The target was a SpoIIAA-like protein from Flavobacteriaceae. Its binding site combined a helix bearing both acidic and hydrophobic side chains with a neighboring strand and nearby loops.

Target sequence: MKTLSPRKTISLKFATLYIYENYAVSSINEGVVFDTQELEQFQEVFAIYFPNKPFGLIADRENDYTVNPVCYAANNEIKNLVGMAVLCYTEANYETAKFTKPFFNKPLEGFFSFEECITWIKHLLPQ

Starting nanobody sequence: DVQLVESGGGLVQPGGSLRLSCAASESISSGKAMAWYRQGPGEQRELVAVIFAGDITDYADSVKGRFTISRDNAKNMVYLLMSNLRPEDTAVYYCNRRPLAPWGQGTQVTVSS

Predicted complex (target, then binder):
Amino acid sequence: MKTLSPRKTISLKFATLYIYENYAVSSINEGVVFDTQELEQFQEVFAIYFPNKPFGLIADRENDYTVNPVCYAANNEIKNLVGMAVLCYTEANYETAKFTKPFFNKPLEGFFSFEECITWIKHLLPQ
Amino acid sequence: DVQLVESGGGLVQPGGSLRLSCAASESISSGKAMAWYRQGPGEQRELVAVIFAGDITDYADSVKGRFTISRDNAKNMVYLLMSNLRPEDTAVYYCNRRPLAPWGQGTQVTVSS
């Protein structure tokens, strides 16, 4: 079933992370260039709230931001991340998600609704 | 990796205050999270407070408004200021980078009438 509110909301300078039981939603601010420093901050948050616990990430693309592709390749440091769903609002968002897949070492898929993202993430989580 | 040593615990009356200290063996990047946990008698260890980059903080509901986490990067120190202490705050308090990192000995806080 859908959750009404996150367990925690962490407001970083460049993004907001909404923390749920077994997934997080990232809302990166308009115009941000997401690079390794930003990734480190995400990793620190995830390490606190998902210690040795499988979780998925929903990347909300409502705001227009850029991700340095090396950040996708660095995902091996987040061993318990099972995959990434990209919440798309435009066809361009979806095409960018497809382009991104080869850089990401875990499942990554684009969807046009939040409910699709959650359903897909649930299929990646252990039982 | 970095060694963390807790101190500042003790016996205090209900309503009292106490400041815990966490000394790091070497400089810790301001981009790293630092946290306080506690474990009461017969209980699981729980997150009490965390401080992230840019001094963004989060607290357990049971201590929000009474406890304050802070850090002094120049001194390699993390602090937990505890105010209006209650008997249920009795626990061994630990500082750590994250739950999967090695735990230190902790520092005992006892709140008793």
């Amino acid at each position: 079933m859908k959750t009404l509110s996150p367990r925690k909301t962490i407001s970083l300078k460049f993004a907001t992370l909404y923390i749920y039981e077994n997934y997080a939603v990232s809302s990166i601010n308009e115009g941000v260039v997401f690079d390794t420093q930003e990734l480190e901050q995400f990793q620190e948050v995830f390490a606190i709230y998902f210690p040795n616990k499988p979780f998925g990430l929903i990347a909300d693309r409502e705001n227009d931001y850029t991700v340095n592709p090396v950040c996708y390749a660095a995902n091996n440091e987040i061993k318990n991340l099972v995959g990434m769903a990209v919440l798309c609002y435009t066809e361009a968002n979806y095409e960018t998600a497809k382009f991104t897949k080869p850089f990401f070492n875990k499942p990554l898929e684009g969807f046009f609704s939040f409910e699709e993202c959650i359903t897909w993430i649930k299929h990646l989580l252990p039982q | 990796d970095v060694q963390l040593v807790e101190s500042g615990g003790g016996l205090v009356q209900p309503g009292g205050s106490l400041r815990l200290s966490c000394a790091a063996s070497e400089s810790i990047s301001s981009g790293k999270a630092m946290a306080w946990y506690r474990q009461g008698p017969g209980e699981q260890r729980e997150l009490v407070a965390v401080i992230f980059a840019g001094d963004i903080t989060d607290y357990a509901d049971s201590v929000k408004g009474r406890f304050t986490i802070s850090r002094d990067n120049a001194k390699n120190m993390v602090y937990l200021l505890m105010s209006n202490l209650r008997p249920e705050d009795t626990a061994v308090y630990y500082c750590n980078r994250r739950p999967l990192a090695p735990w230190g000995q902790g520092t005992q806080v006892t709140v008793s009438s």

Residues are numbered sequentially along each chain, without an antibody numbering scheme. Initially, the binder's CDR1 faced target E40 and E44, CDR2 covered a hydrophobic patch around target I48 and reached the strand, and CDR3 extended toward target P51 and N52. Every structure and effect on binding came from a computational model's predictions, and none was measured. Each variant was built from and compared with the reference, the best design up to that point.

## Variant 1: F52→L

Binder F52, in CDR2, rested against target I10, V45, I48 and Y49. With leucine there, predicted binding was far weaker, and the nanobody could not be placed reliably. Leucine is hydrophobic too, but it probably could not cover this patch as the broad aromatic ring did.

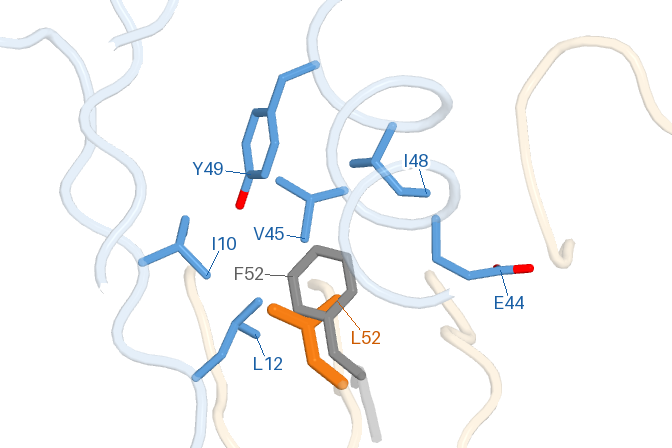
F52→L, with the old side chain gray, the new one orange, and target I10, L12, E44, V45, I48 and Y49 blue. Throughout, dashed lines are the polar contacts of just the one model drawn; the description keeps to bonds found in a majority of the models.

## Variant 2: R97→I

In CDR3, binder R97 formed a salt bridge with target E44. Isoleucine decreased predicted affinity. It only grazed E44, which paired with binder R98 instead, while binder L47 replaced A33 against target I48. These rearrangements apparently did not make up for the original contacts.

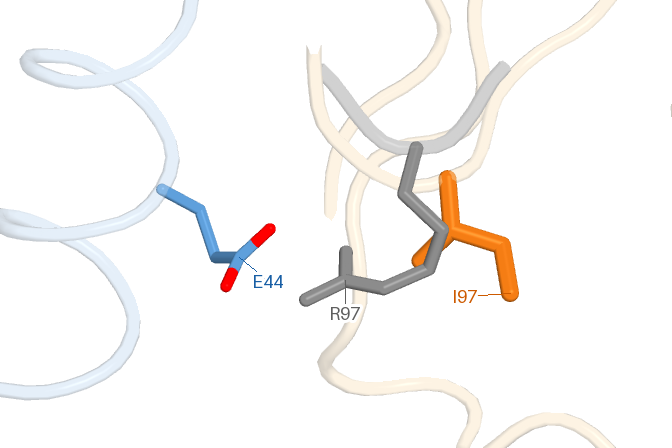
R97→I beside target E44.

## Variant 3: F52→Y and I56→M

Binder F52 covered the hydrophobic patch, while I56, also in CDR2, brushed target I10 and S11. Together, the mutations were computed to be highly unfavorable. No dependable binding geometry emerged. Tyrosine's hydroxyl may have been hard to bury, but its effect could not be separated from that of methionine.

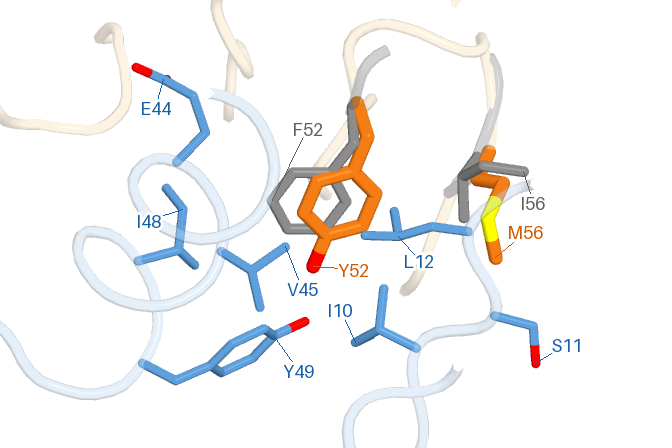
F52→Y and I56→M laid onto the reference pose, near target I10, S11, V45, I48 and Y49.

## Variant 4: L100→A

Binder L100, in CDR3, lay against target loop residues P51 and N52. Shortening it to alanine left predicted binding about the same, and the reference kept leucine. Alanine retained only a faint contact with N52, suggesting that packing at this edge contributed little.

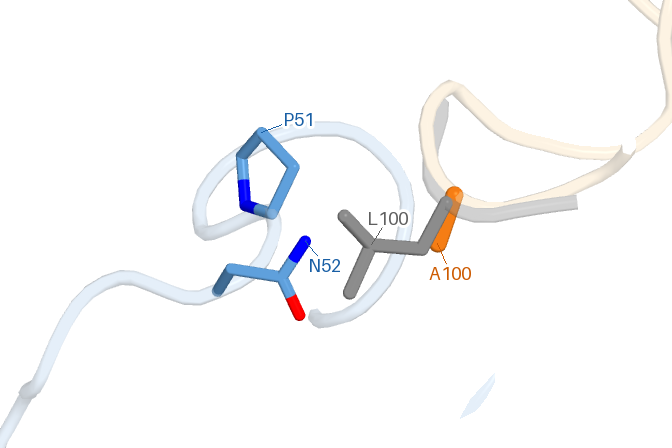
L100→A near target P51 and N52.

## Variant 5: A33→V

In CDR1, binder A33 touched target I48 and hydrogen-bonded through its backbone to target E44. Valine was expected to hurt greatly. It kept both contacts and also pressed against E44, and binder I56 reached target L12, but binder K32 lost its salt bridge to E44. The added bulk may have crowded the glutamate away from that partner.

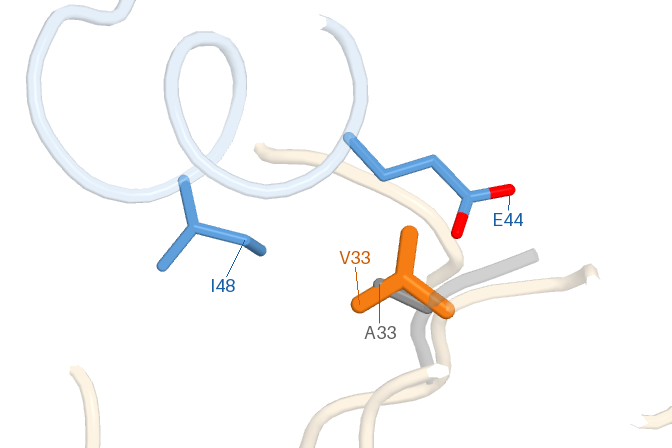
A33→V with target E44 and I48.

## Variant 6: F52→L and A53→R

These mutations replaced adjacent binder residues: F52 on the hydrophobic patch and A53 against target Q41. The variant was far inferior by the score, and its placement was uncertain. Since F52→L alone had behaved similarly, arginine evidently offered no rescue, though its own effect remained unknown.

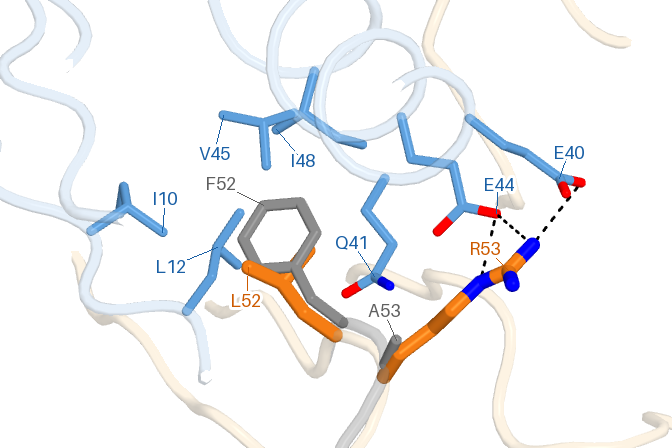
F52→L and A53→R among target I10, E40, Q41, E44, V45 and I48.

## Variant 7: A35→H and V50→P

Both binder residues faced target I48, A35 lightly from CDR1 and V50 more closely from CDR2. Predicted affinity decreased sharply, and the model found no convincing complex. Histidine might have crowded the interface, or proline might have distorted the binder's strand, but neither was tested alone.

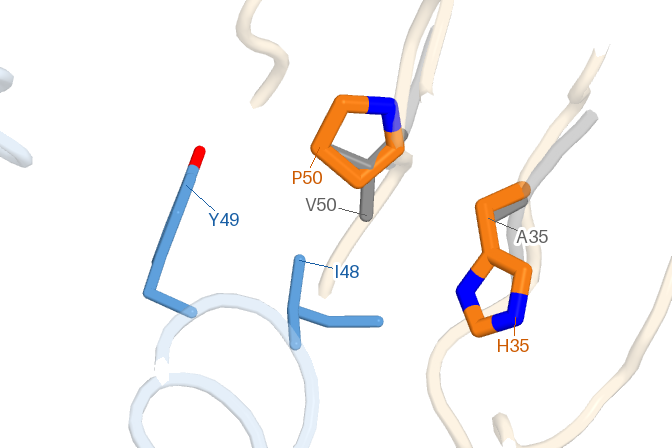
A35→H and V50→P near target I48 and Y49.

## Variant 8: D58→Q

Binder D58, in CDR2, lay against target K8 and I10, forming a salt bridge with K8 and a hydrogen bond with target Y49. Glutamine was computed to be strongly unfavorable. It still touched I10 and bonded to the backbone of target T9, while binder I56 met target L12. Those gains probably could not replace the carboxylate's links to K8 and Y49.

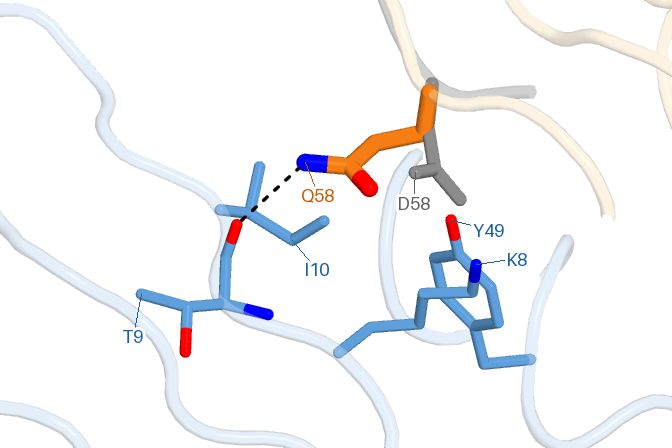
D58→Q with target K8, T9, I10 and Y49.

## Variant 9: F52→V

Valine replaced the binder ring that spanned target I10 on the strand and V45, I48 and Y49 on the helix. Predicted binding became much weaker. The complex was poorly defined, plausibly because a short, branched side chain could not reach both surfaces.

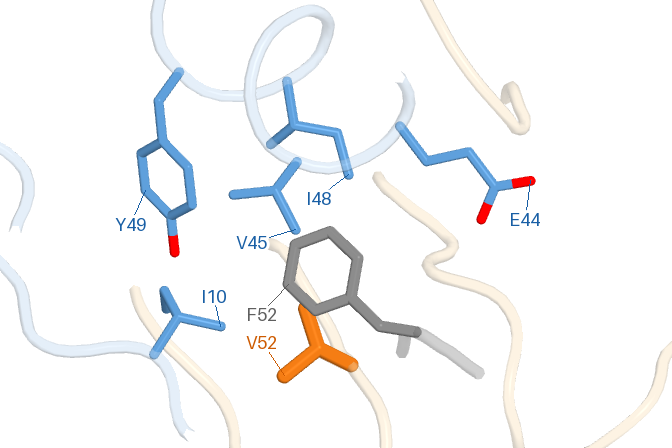
F52→V facing target I10, V45, I48 and Y49.

## Variant 10: K32→N

From CDR1, binder K32 made salt bridges with target E40 and E44. The asparagine variant scored as far inferior. Its shorter, neutral side chain scarcely reached either glutamate. Although binder R98 paired with E44 and binder L47 met target I48, the acidic pair seemed to need the positive charge at position 32.

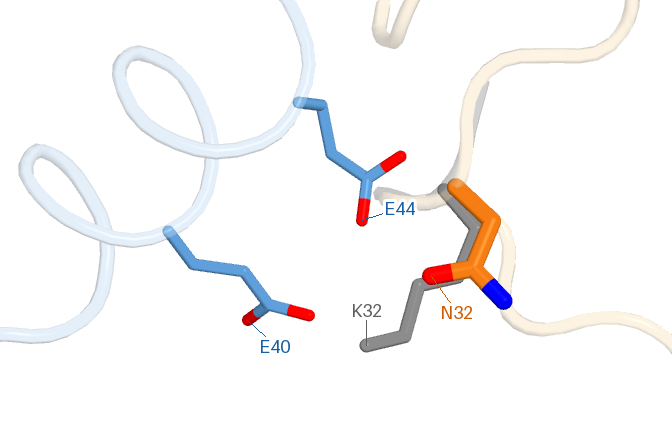
K32→N beside target E40 and E44.

## Variant 11: G54→E

Binder G54, in CDR2, had no consistent contact with the target. With glutamate, predicted affinity increased, and this variant became the reference. The new side chain lay against target K13, and binder I56 gained contact with target L12. The added packing likely helped, perhaps along with attraction between opposite charges, although no salt bridge was modelled.

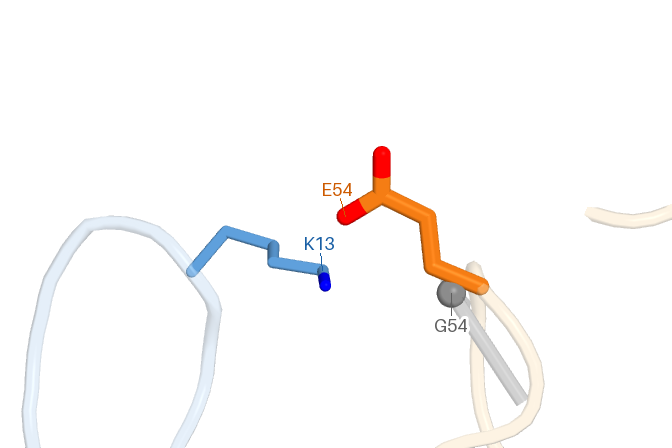
G54→E beside target K13.

## Variant 12: F52→M and R97→S

These mutations removed binder F52 from the hydrophobic patch and binder R97 from its salt bridge with target E44. The pair was expected to hurt severely and yielded no trustworthy pose. Flexible methionine may have been a poor substitute for a flat ring, though serine could also have contributed.

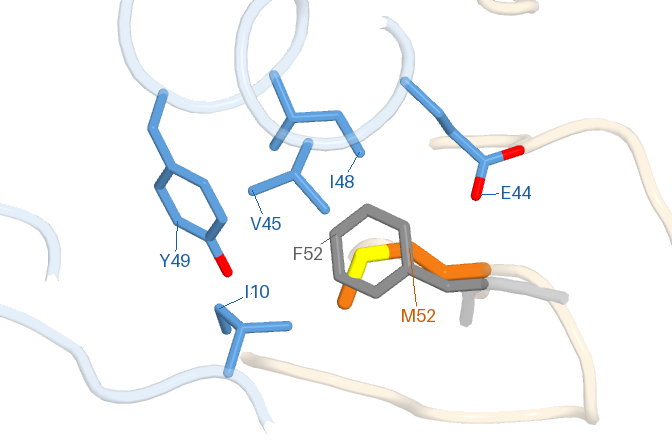
F52→M with target I10, E44, V45, I48 and Y49.

## Variant 13: F52→T

Threonine put a small, partly polar side chain where binder F52 had met target I10, V45, I48 and Y49. A large decrease in predicted affinity followed. The binding mode was unresolved, and as with similarly shaped valine, lost hydrophobic coverage was the likely cause.

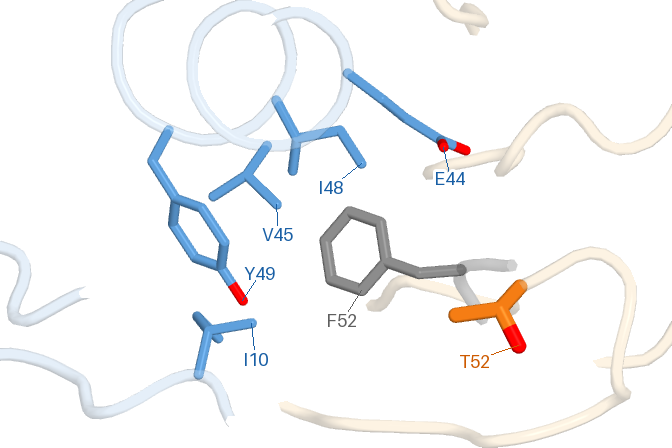
F52→T near target I10, V45, I48 and Y49.

## Variant 14: G31→L

Binder G31, in CDR1, made only glancing contact with target E44. Leucine was computed to be favorable and joined E54 in the reference. It settled against target Q37, E40 and Q41. These polar residues have nonpolar methylene groups below their tips, which probably gave leucine a useful packing surface.

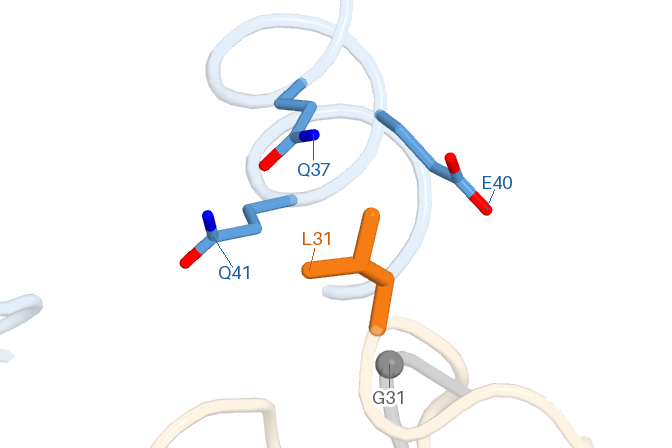
G31→L with target Q37, E40 and Q41.

## Variant 15: R97→P

In the updated reference, binder R97 no longer paired with target E44 and only skimmed target I48. Proline left predicted affinity essentially unchanged and was not retained. It skimmed I48 too, while binder R98 formed a salt bridge with E44. Unlike R97→I earlier, this mutation removed no existing salt bridge, which may explain why it was tolerated.

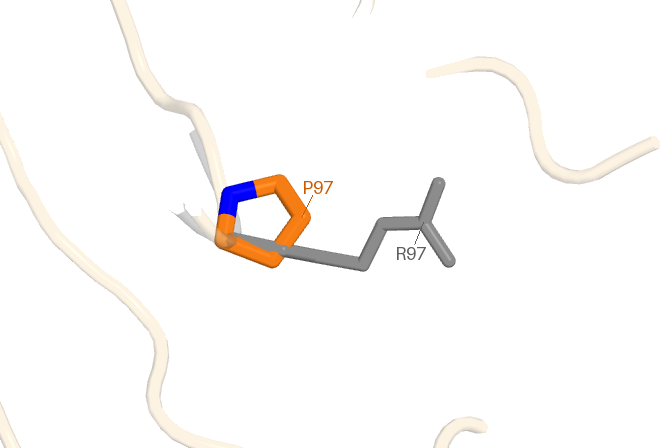
R97→P, with no target residue close enough to be drawn.

## Variant 16: F52→Q

Glutamine introduced an amide where binder F52 had covered the patch between the target's strand and helix. By the score, this variant was far inferior. No reliable arrangement was found, consistent with a polar group being ill suited to a largely nonpolar surface.

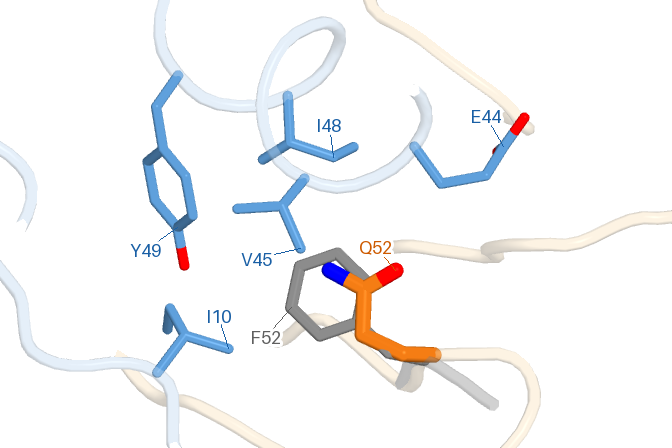
F52→Q laid onto the reference pose, with target I10, V45, I48 and Y49.

## Variant 17: F52→S

Serine removed most of the binder side chain that touched target I10, V45, I48 and Y49. Predicted binding was much weaker, and the nanobody's position became uncertain. Being both small and polar, serine presumably left the patch uncovered.

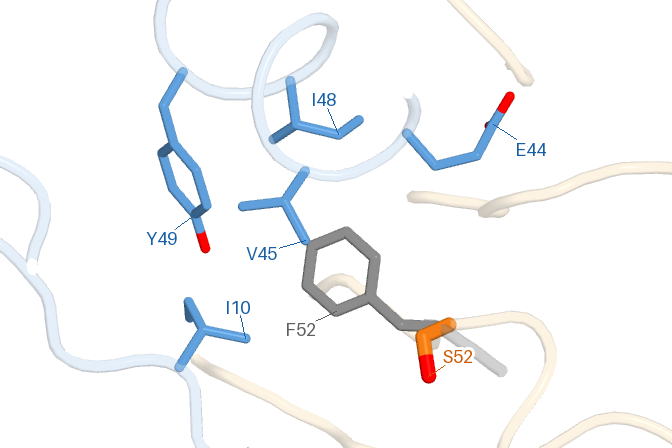
F52→S laid onto the reference pose, near target I10, V45, I48 and Y49.

## Variant 18: I56→V and R98→N

Binder I56 rested on target S11, and binder R98, in CDR3, on target A47. Predicted binding was stronger with the pair, and both mutations entered the reference. V56 touched target S11 and L12, N98 stayed against A47, and binder P99 lost contact with target I48. Valine may have fitted the strand better, but the contacts did not clearly explain the gain, and neither mutation was isolated.

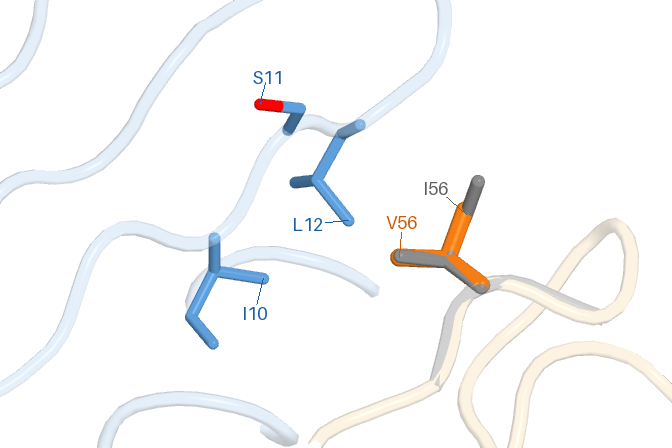
I56→V beside target I10, S11 and L12.

## Variant 19: P99→I

Binder P99, in CDR3, sat against target P51. Isoleucine was computed to be roughly neutral, so proline stayed. The contact with P51 persisted, suggesting that either nonpolar side chain could serve there.

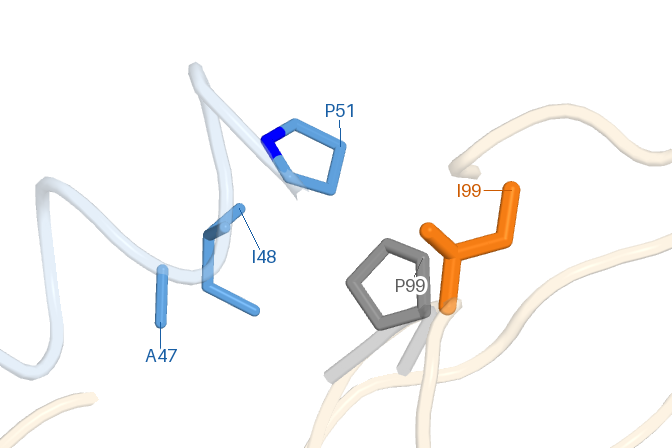
P99→I near target A47, I48 and P51.

## The resulting design

The best design carried G31→L, G54→E, I56→V and R98→N. Its predicted binding was far stronger than that of the starting nanobody, and its interface was modelled with confidence.

Final sequence: DVQLVESGGGLVQPGGSLRLSCAASESISSLKAMAWYRQGPGEQRELVAVIFAEDVTDYADSVKGRFTISRDNAKNMVYLLMSNLRPEDTAVYYCNRNPLAPWGQGTQVTVSS

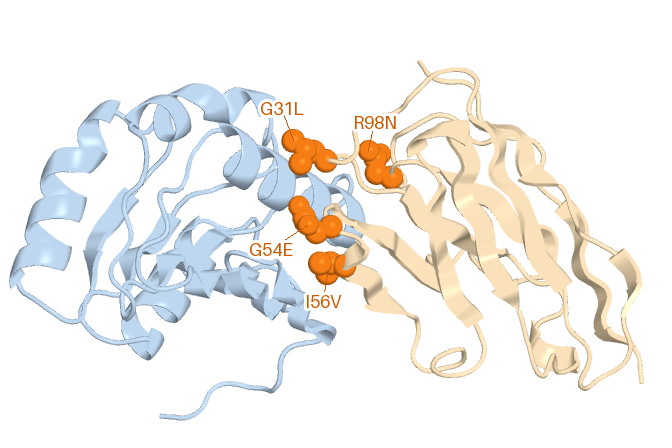
The whole final complex, with the target pale blue, the binder pale orange, and side chains that differ from the start as orange spheres.

Above all, the predictions favored phenylalanine at binder position 52, against target I10, V45, I48 and Y49. Every variant lacking it was far inferior by the score, although tyrosine and methionine were tried only alongside other mutations. Around that hydrophobic center, they favored complementary charges, with binder K32 facing target E40 and E44 and binder D58 engaging target K8 and Y49. At binder position 33, small alanine was preferred to valine.

The computed gains came at the rim. Binder glycines gave way to L31 on the target helix and E54 beside target K13, and binder V56 and N98 were favorable as a pair. Binder positions 99 and 100 tolerated the substitutions tried, as did 97 once its salt bridge was absent. The predictions argued against replacing binder F52, neutralizing K32 or D58, enlarging A33, or combining H35 with P50 next to target I48.